Designing a nanobody against a putative Fis-like DNA-binding protein

The starting design is a 120-residue nanobody (VHH) that sets its three CDR loops against a helical surface of a putative Fis-like DNA-binding protein from a Halothiobacillaceae bacterium. All structures and binding effects here are computed, not measured, and could be mistaken.

Target sequence: MPNEPLSKESETDSAALEAAECQQAVAEAVTNAVDMLWEVFEEDQSANLYALVIAQVERPLLARTMEHCNHNQTRAASYLGINRATLRKKLREYNLN

Starting nanobody: QVQLQESGGGLVQAGGSLRLSCAASGSTFGIKLRGWYRQAPGKQRELLASITRLGRTKYADSVKDRFTISRDNAKNTVYLQINSLKPEDTAVYYCNSLEITSRYEILDYWGQGTQVTVSS

Predicted complex (target, then binder):
Amino acid sequence: MPNEPLSKESETDSAALEAAECQQAVAEAVTNAVDMLWEVFEEDQSANLYALVIAQVERPLLARTMEHCNHNQTRAASYLGINRATLRKKLREYNLN
Amino acid sequence: QVQLQESGGGLVQAGGSLRLSCAASGSTFGIKLRGWYRQAPGKQRELLASITRLGRTKYADSVKDRFTISRDNAKNTVYLQINSLKPEDTAVYYCNSLEITSRYEILDYWGQGTQVTVSS
């Protein structure tokens, strides 16, 4: 099999397609969660839909970023674009510390 | 931990009825939503009906005039009455319970499924 270098356009097209599929998957998951849980939140006015939905995204974001940063909070906070104190509070809230 | 056990499936002739049951055991306090799904071979799993903790129900359009979800709180059991069965209702039927924790975790619990086969 010839060992040809991948063209810049070919790699860009594949990466762009995978990114679009990821964005669509996240959007669909959020849409489905809101739709599935709507009656739960209509009957329980004390429930916090925003916090619930955001947590589904934020928890894995924080966990995976910490893993990639070898649990270095300063590096993880830098990649996340938030200050270290904010990250530490969020990690405690999600029991990821 | 919540465990779910379905029962009530089987072979039935077209036009017949079945009542499926799903008993929940374990710590069920955090369960906010319970539901029934089905999956036929080669098809995606579809939501049929759901019921909230206070009894609000929701149905898929395809089954709303034939299926009825209900619950017995004393037995921690939800039911799906399935009437006027058609061969296309043949599938494995799964019950589901959804817990939301105080830390905003969504935990899905699934039964093992019960087969419903509708003969023509």

Numbering is sequential along each chain, not by an antibody scheme. In CDR1, K32 and L33 rest against the target's V40, with L33 also reaching M36. In CDR2, T52, R53 and L54 gather around the target's E43, while R56 forms a salt bridge with its E42. CDR3 covers the target's hydrophobic L37, A51, L52 and A55 and extends to Q56, R59 and E93. Mutations always refer to the binder, and each variant is compared with the parent, the best design up to that point.

1. The L54H variant is predicted to lose affinity for the target. Leucine lies against the target's E43 and hydrogen-bonds to it through the backbone, whereas histidine only grazes it. The binder's neighboring R53 loses its backbone bond to E43 too. Despite new contacts with the target's E39, the ring seems to unsettle this part of CDR2.

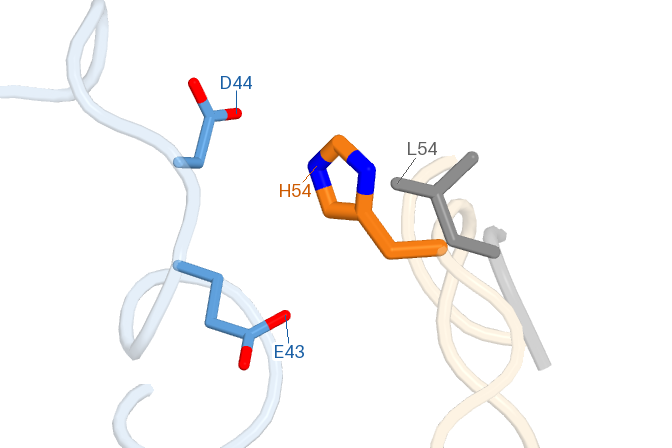
L54H beside the target's E43 and D44, with the old side chain in gray, the new one in orange and target residues in blue. The close-ups each come from a single predicted structure, whose polar contacts are dashed; the discussion ignores those that don't recur across predictions.

2. With R56E+R103Y+I106P in place, the binder falls far below the parent in predicted binding, and no reliable bound arrangement emerges. A glutamate replaces the arginine that paired with the target's E42, inviting repulsion. Proline may distort CDR3 where isoleucine met the target's L52 and Q56. Neither can be separated from the effect of R103Y.

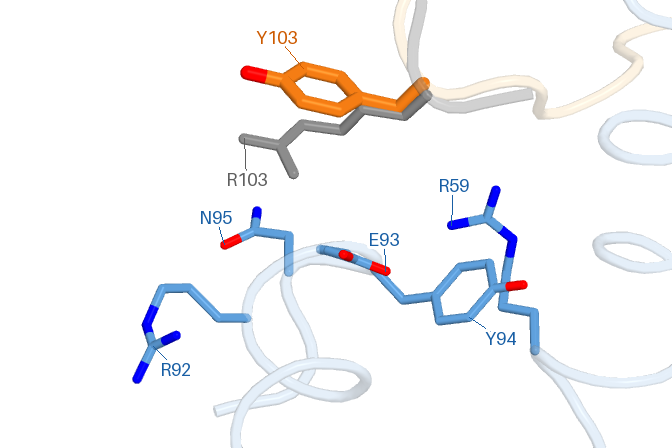
R103Y, laid onto the parent's pose, near the target's R59, E93 and Y94.

3. In the T52I variant, modelled recognition of the target is poorer. Threonine touches the target's E39, V40 and E43 and hydrogen-bonds to E43. Isoleucine keeps only a packing contact with E43, and new polar contacts from the binder's R56 do not compensate. This acidic spot probably suits a small side chain with a hydroxyl.

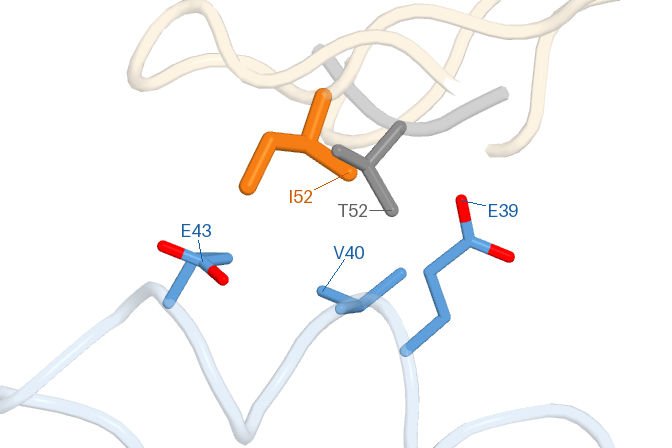
T52I among the target's E39, V40 and E43.

4. For K32L, the prediction is reduced binding. Leucine keeps lysine's contact with the target's V40 and adds F41, but the binder's T52 stops packing against E39, V40 and E43. The local gain may come at the expense of CDR2, and the mutation also removes a positive charge near an acidic helix.

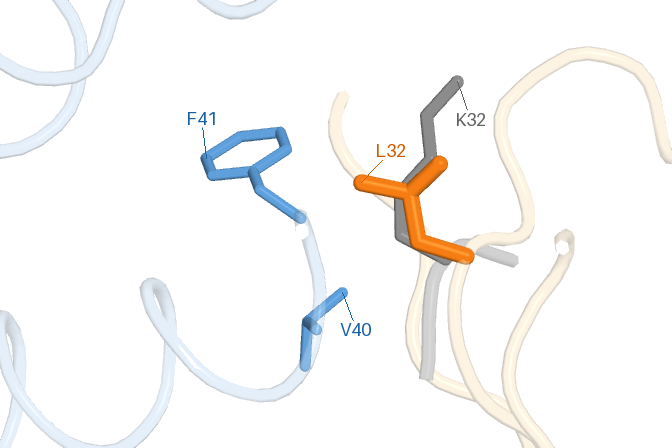
K32L next to the target's V40 and F41.

5. The L33K+L98I+Y104R variant is expected to gain affinity. K33 keeps leucine's contact with the target's V40 and adds a salt bridge to E39 and a hydrogen bond to the M36 backbone. R104 covers the target's A51, L52 and A55 as tyrosine did, while adding contact with Y94, a backbone bond to R59 and a salt bridge to E93. I98 only brushes the target. The likely benefit lies in long side chains that shield nonpolar surface and end at an acid, though no mutation is tested alone. This becomes the parent.

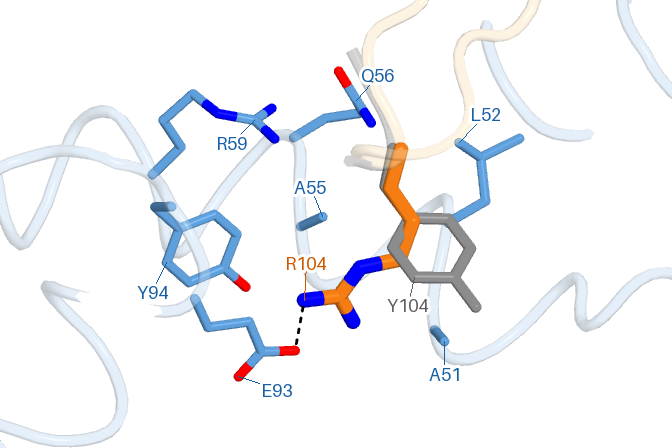
Y104R with the target's A51, L52, A55, Q56, R59, E93 and Y94.

6. With E105R in place, the binder roughly matches the parent in predicted binding. Glutamate hardly meets the target's R59, while arginine lies against it but brings two positive charges together. Packing and repulsion may cancel. The parent is unchanged.

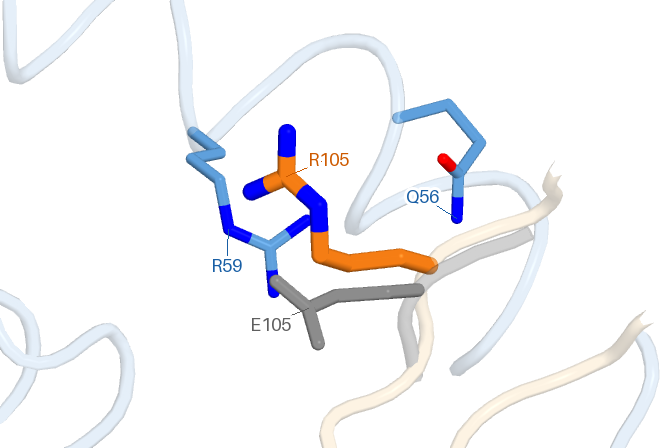
E105R beside the target's Q56 and R59.

7. In the R56F+R103V+R104F variant, predicted recognition is far poorer, and the model finds no convincing placement. Phenylalanine can form neither of the parent's salt bridges from positions 56 and 104, to the target's E42 and E93. Losing both is a plausible cause, although R103V may contribute.

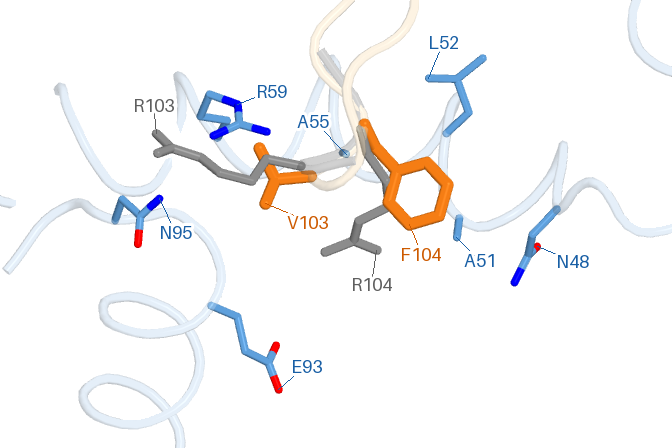
R104F+R103V near the target's A51, L52, A55, R59 and E93.

8. For G30N+R103D+E105R, the prediction is enhanced binding. Position 30 has no lasting contact before or after. D103 keeps arginine's backbone bond to the target's R59, R105 lies against R59, and the binder's I106 gains a backbone bond to the target's Q56. Since E105R alone changed little, the gain seems to need at least one of the other mutations. Aspartate may offset the positive charge crowded around R59. All three are carried into the new parent.

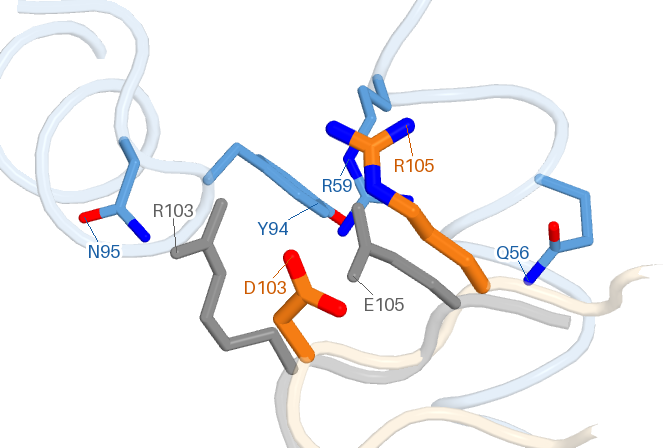
E105R+R103D near the target's Q56, R59, Y94 and N95.

9. The S50G+R56H+I106V variant is predicted to lose affinity. Glycine gives up a faint contact with the target's E39, and histidine drops the salt bridge to E42. The shorter V106 still meets the target's L52 and Q56 but no longer reaches L37. Lost charge pairing and thinner packing could both matter.

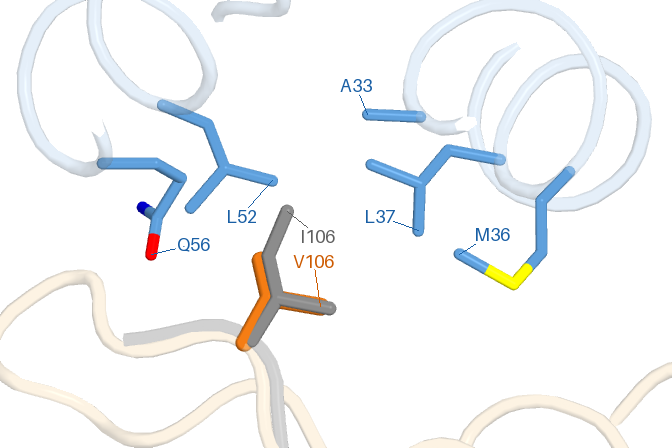
I106V with the target's M36, L37, L52 and Q56.

10. With R56N+D103P+R104M in place, the binder is expected to underperform the parent by a wide margin. N56 trades the salt bridge to the target's E42 for a hydrogen bond to E43, while P103 preserves the backbone bond to R59. M104 retains the target's A51 and L52 but loses A55, its backbone bond to R59 and the E93 salt bridge. As in variant 7, both arginine salt bridges disappear together.

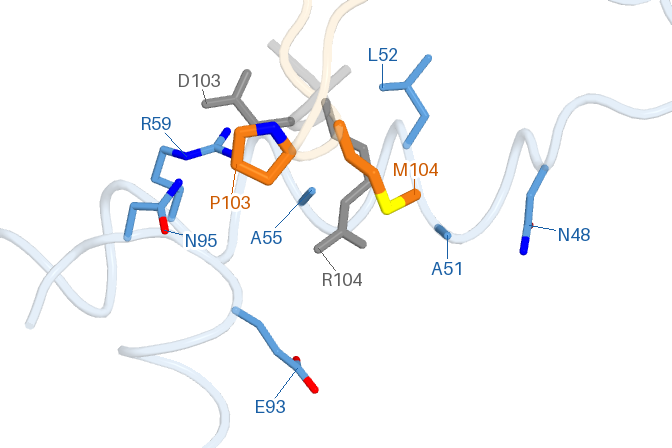
R104M+D103P near the target's A51, L52, A55, R59 and E93.

11. In the D108V variant, modelled recognition is better. Aspartate makes no persistent contact, whereas valine settles against the target's M36, which the binder's K33 stops packing against. Valine probably suits methionine's nonpolar surface, and removing a negative charge may also help against this acidic helix. The gain belongs to this single mutation, and the variant becomes the parent.

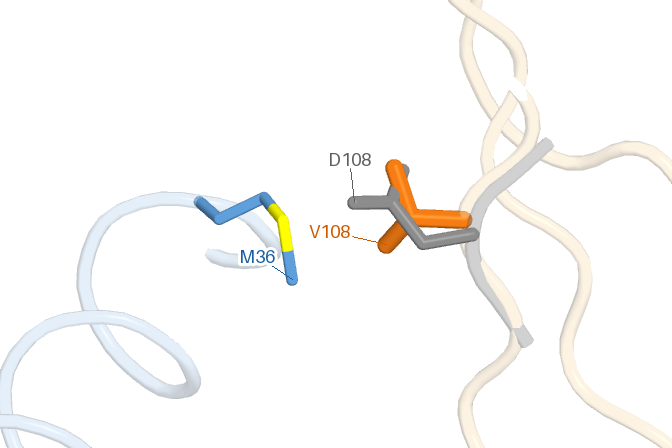
D108V beside the target's M36.

12. For L54G+R56Y+I106F, the prediction is reduced binding. Glycine keeps the backbone bond to the target's E43 but has no side chain to lay against it. Tyrosine touches E39 and abandons the E42 salt bridge. F106 reaches the target's A33 and M36 but leaves L52, so its larger ring appears to relocate the packing more than strengthen it.

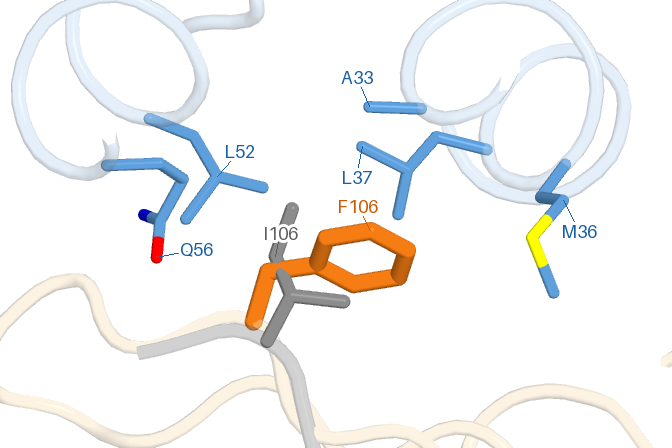
I106F among the target's A33, M36, L37, L52 and Q56.

13. The T52S variant is expected to lose affinity. Serine preserves the hydrogen bond to the target's E43 but loses threonine's packing against E39 and E43. Read alongside T52I, this suggests that the position uses both parts of threonine, the hydroxyl for bonding and the methyl for a snug fit.

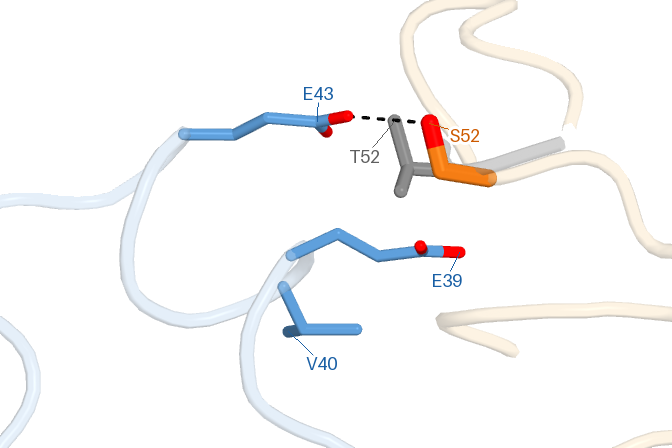
T52S with the target's E39, V40 and E43.

14. With I100Q in place, the binder falls far behind the parent in predicted binding and has no dependable docked position. Isoleucine sits among the target's L37, F41 and L52. A polar amide there would probably give up its bonds to water and find no replacements. So large an effect from one mutation points to a hydrophobic anchor.

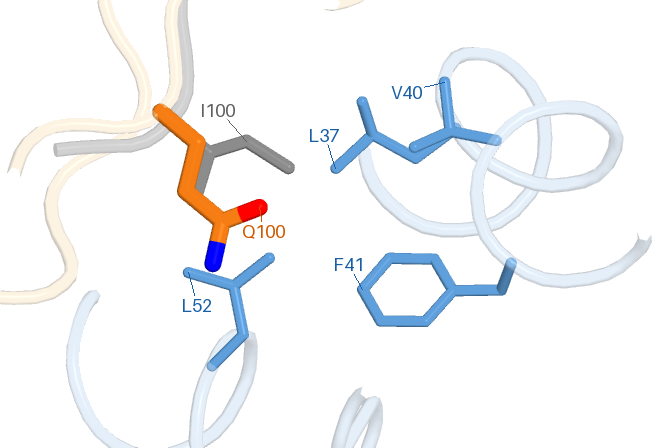
I100Q, laid onto the parent's pose, among the target's L37, V40, F41 and L52.

15. In the R56N+I100Y+D103W variant, computed recognition is much poorer. Tyrosine touches the same target residues as I100, so its contacts do not explain the drop. N56 again exchanges the salt bridge to the target's E42 for a hydrogen bond to E43, and W103 meets N95 while losing the backbone bond to R59. Those losses are plausible causes, but tyrosine could still fit badly.

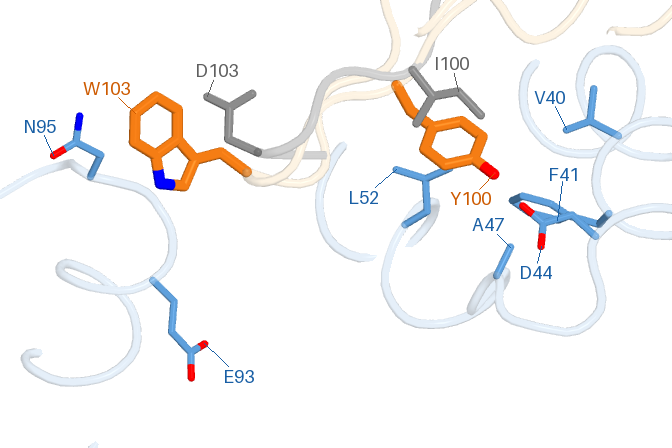
I100Y+D103W near the target's F41, L52, E93 and N95.

16. For T52K+D103E+I106L, the prediction is sharply reduced binding. K52 leaves the target's E39 and E43 for F41 and E42, and the binder's L54 also shifts from E43 to E42. E103 retains the backbone bond to the target's R59, but L106 loses L52 and Q56, touching only M36 and L37. Both loops appear displaced, perhaps partly because lysine is too long for threonine's place.

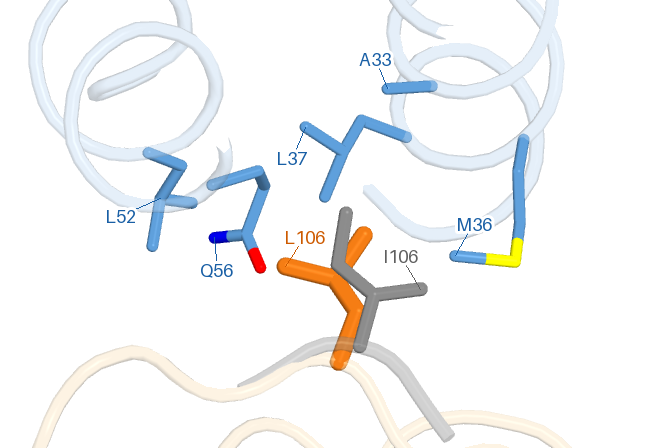
I106L with the target's M36, L37, L52 and Q56.

17. The K32R variant is predicted to keep about the same affinity as the parent. Arginine rests against the target's V40 as lysine does, though the binder's I100 loses contact with F41. Given the loss with K32L, a long basic side chain seems suitable here. The parent keeps its lysine.

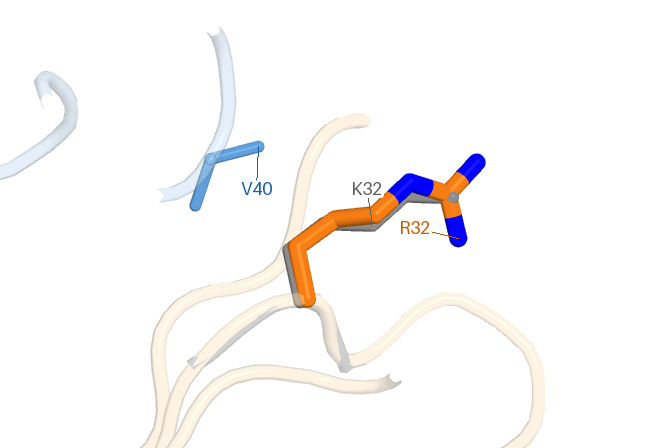
K32R beside the target's V40.

18. With T52K+D103I+I106F in place, the binder greatly underperforms the parent in the prediction. K52 bonds to the target's backbone at E39 and F41 instead of to E43. The binder's L54 also loses E43, and K33 loses its salt bridge to the target's E39. I103 moves from the target's R59 to N48, and F106 keeps its packing partners but not the backbone bond to Q56. The new contacts seem a poor exchange for this polar network.

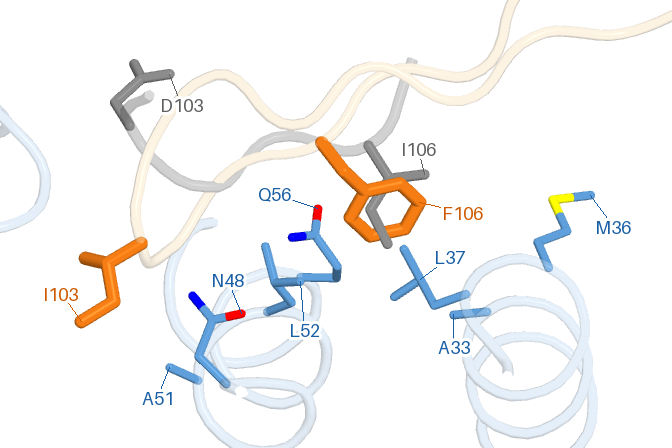
I106F+D103I near the target's L37, N48, L52 and Q56.

19. In the K33V+R53K+I106Y variant, predicted recognition is far poorer, with no trustworthy complex to inspect. Valine cannot reproduce lysine's salt bridge to the target's E39, and tyrosine brings a bulky, polar-tipped ring to the patch around L37 and L52. R53K looks milder, since the arginine only skims the target's E43, but the effects cannot be separated.

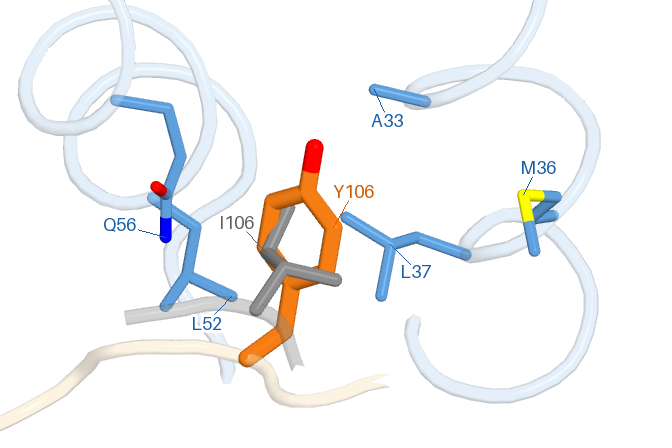
I106Y among the target's M36, L37, L52 and Q56.

The best design overall is variant 11, which carries G30N+L33K+L98I+R103D+Y104R+E105R+D108V. It is predicted to bind far better than the starting nanobody, and its interface is modelled with confidence.

Final sequence: QVQLQESGGGLVQAGGSLRLSCAASGSTFNIKKRGWYRQAPGKQRELLASITRLGRTKYADSVKDRFTISRDNAKNTVYLQINSLKPEDTAVYYCNSIEITSDRRILVYWGQGTQVTVSS

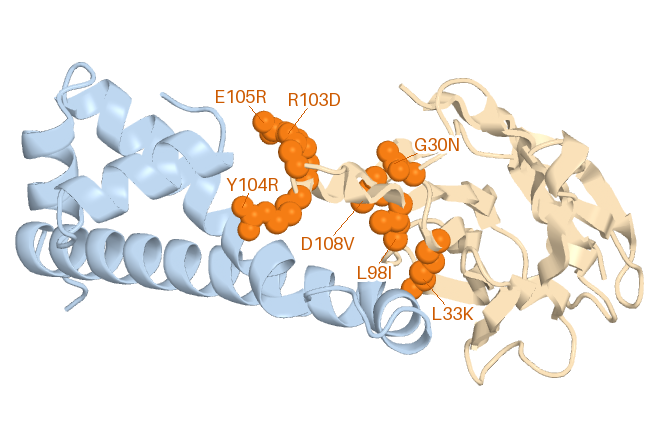
The final complex, with the target in pale blue, the binder in pale orange and the side chains that differ from the start as orange spheres.

Against this target, the predictions favor a hydrophobic center bordered by charge pairs. The binder's I100 covers the target's L37, F41 and L52, its I106 spans L37, L52 and Q56, and its I98 and V108 meet M36. Aliphatic side chains suit these places, with the clearest evidence at 100 and 108.

Around that center, the predictions favor long basic side chains: the binder's K33 and K58 for the target's E39, R56 for E42, and R104 for E93. Lysine or arginine serves at binder position 32. The target's E43 is best met by threonine at binder position 52 and leucine at 54. CDR3 also needs a shape that preserves its backbone bonds to the target's Q56 and R59, as it does with aspartate at 103.

The predictions argue against a polar amide at 100, an acid at 108, and either enlarging or trimming T52. Replacing R56, R104 or I106 also looks risky, although each was replaced only alongside other mutations. An added contact is unlikely to be worth having if it pulls the neighboring residues away from their partners.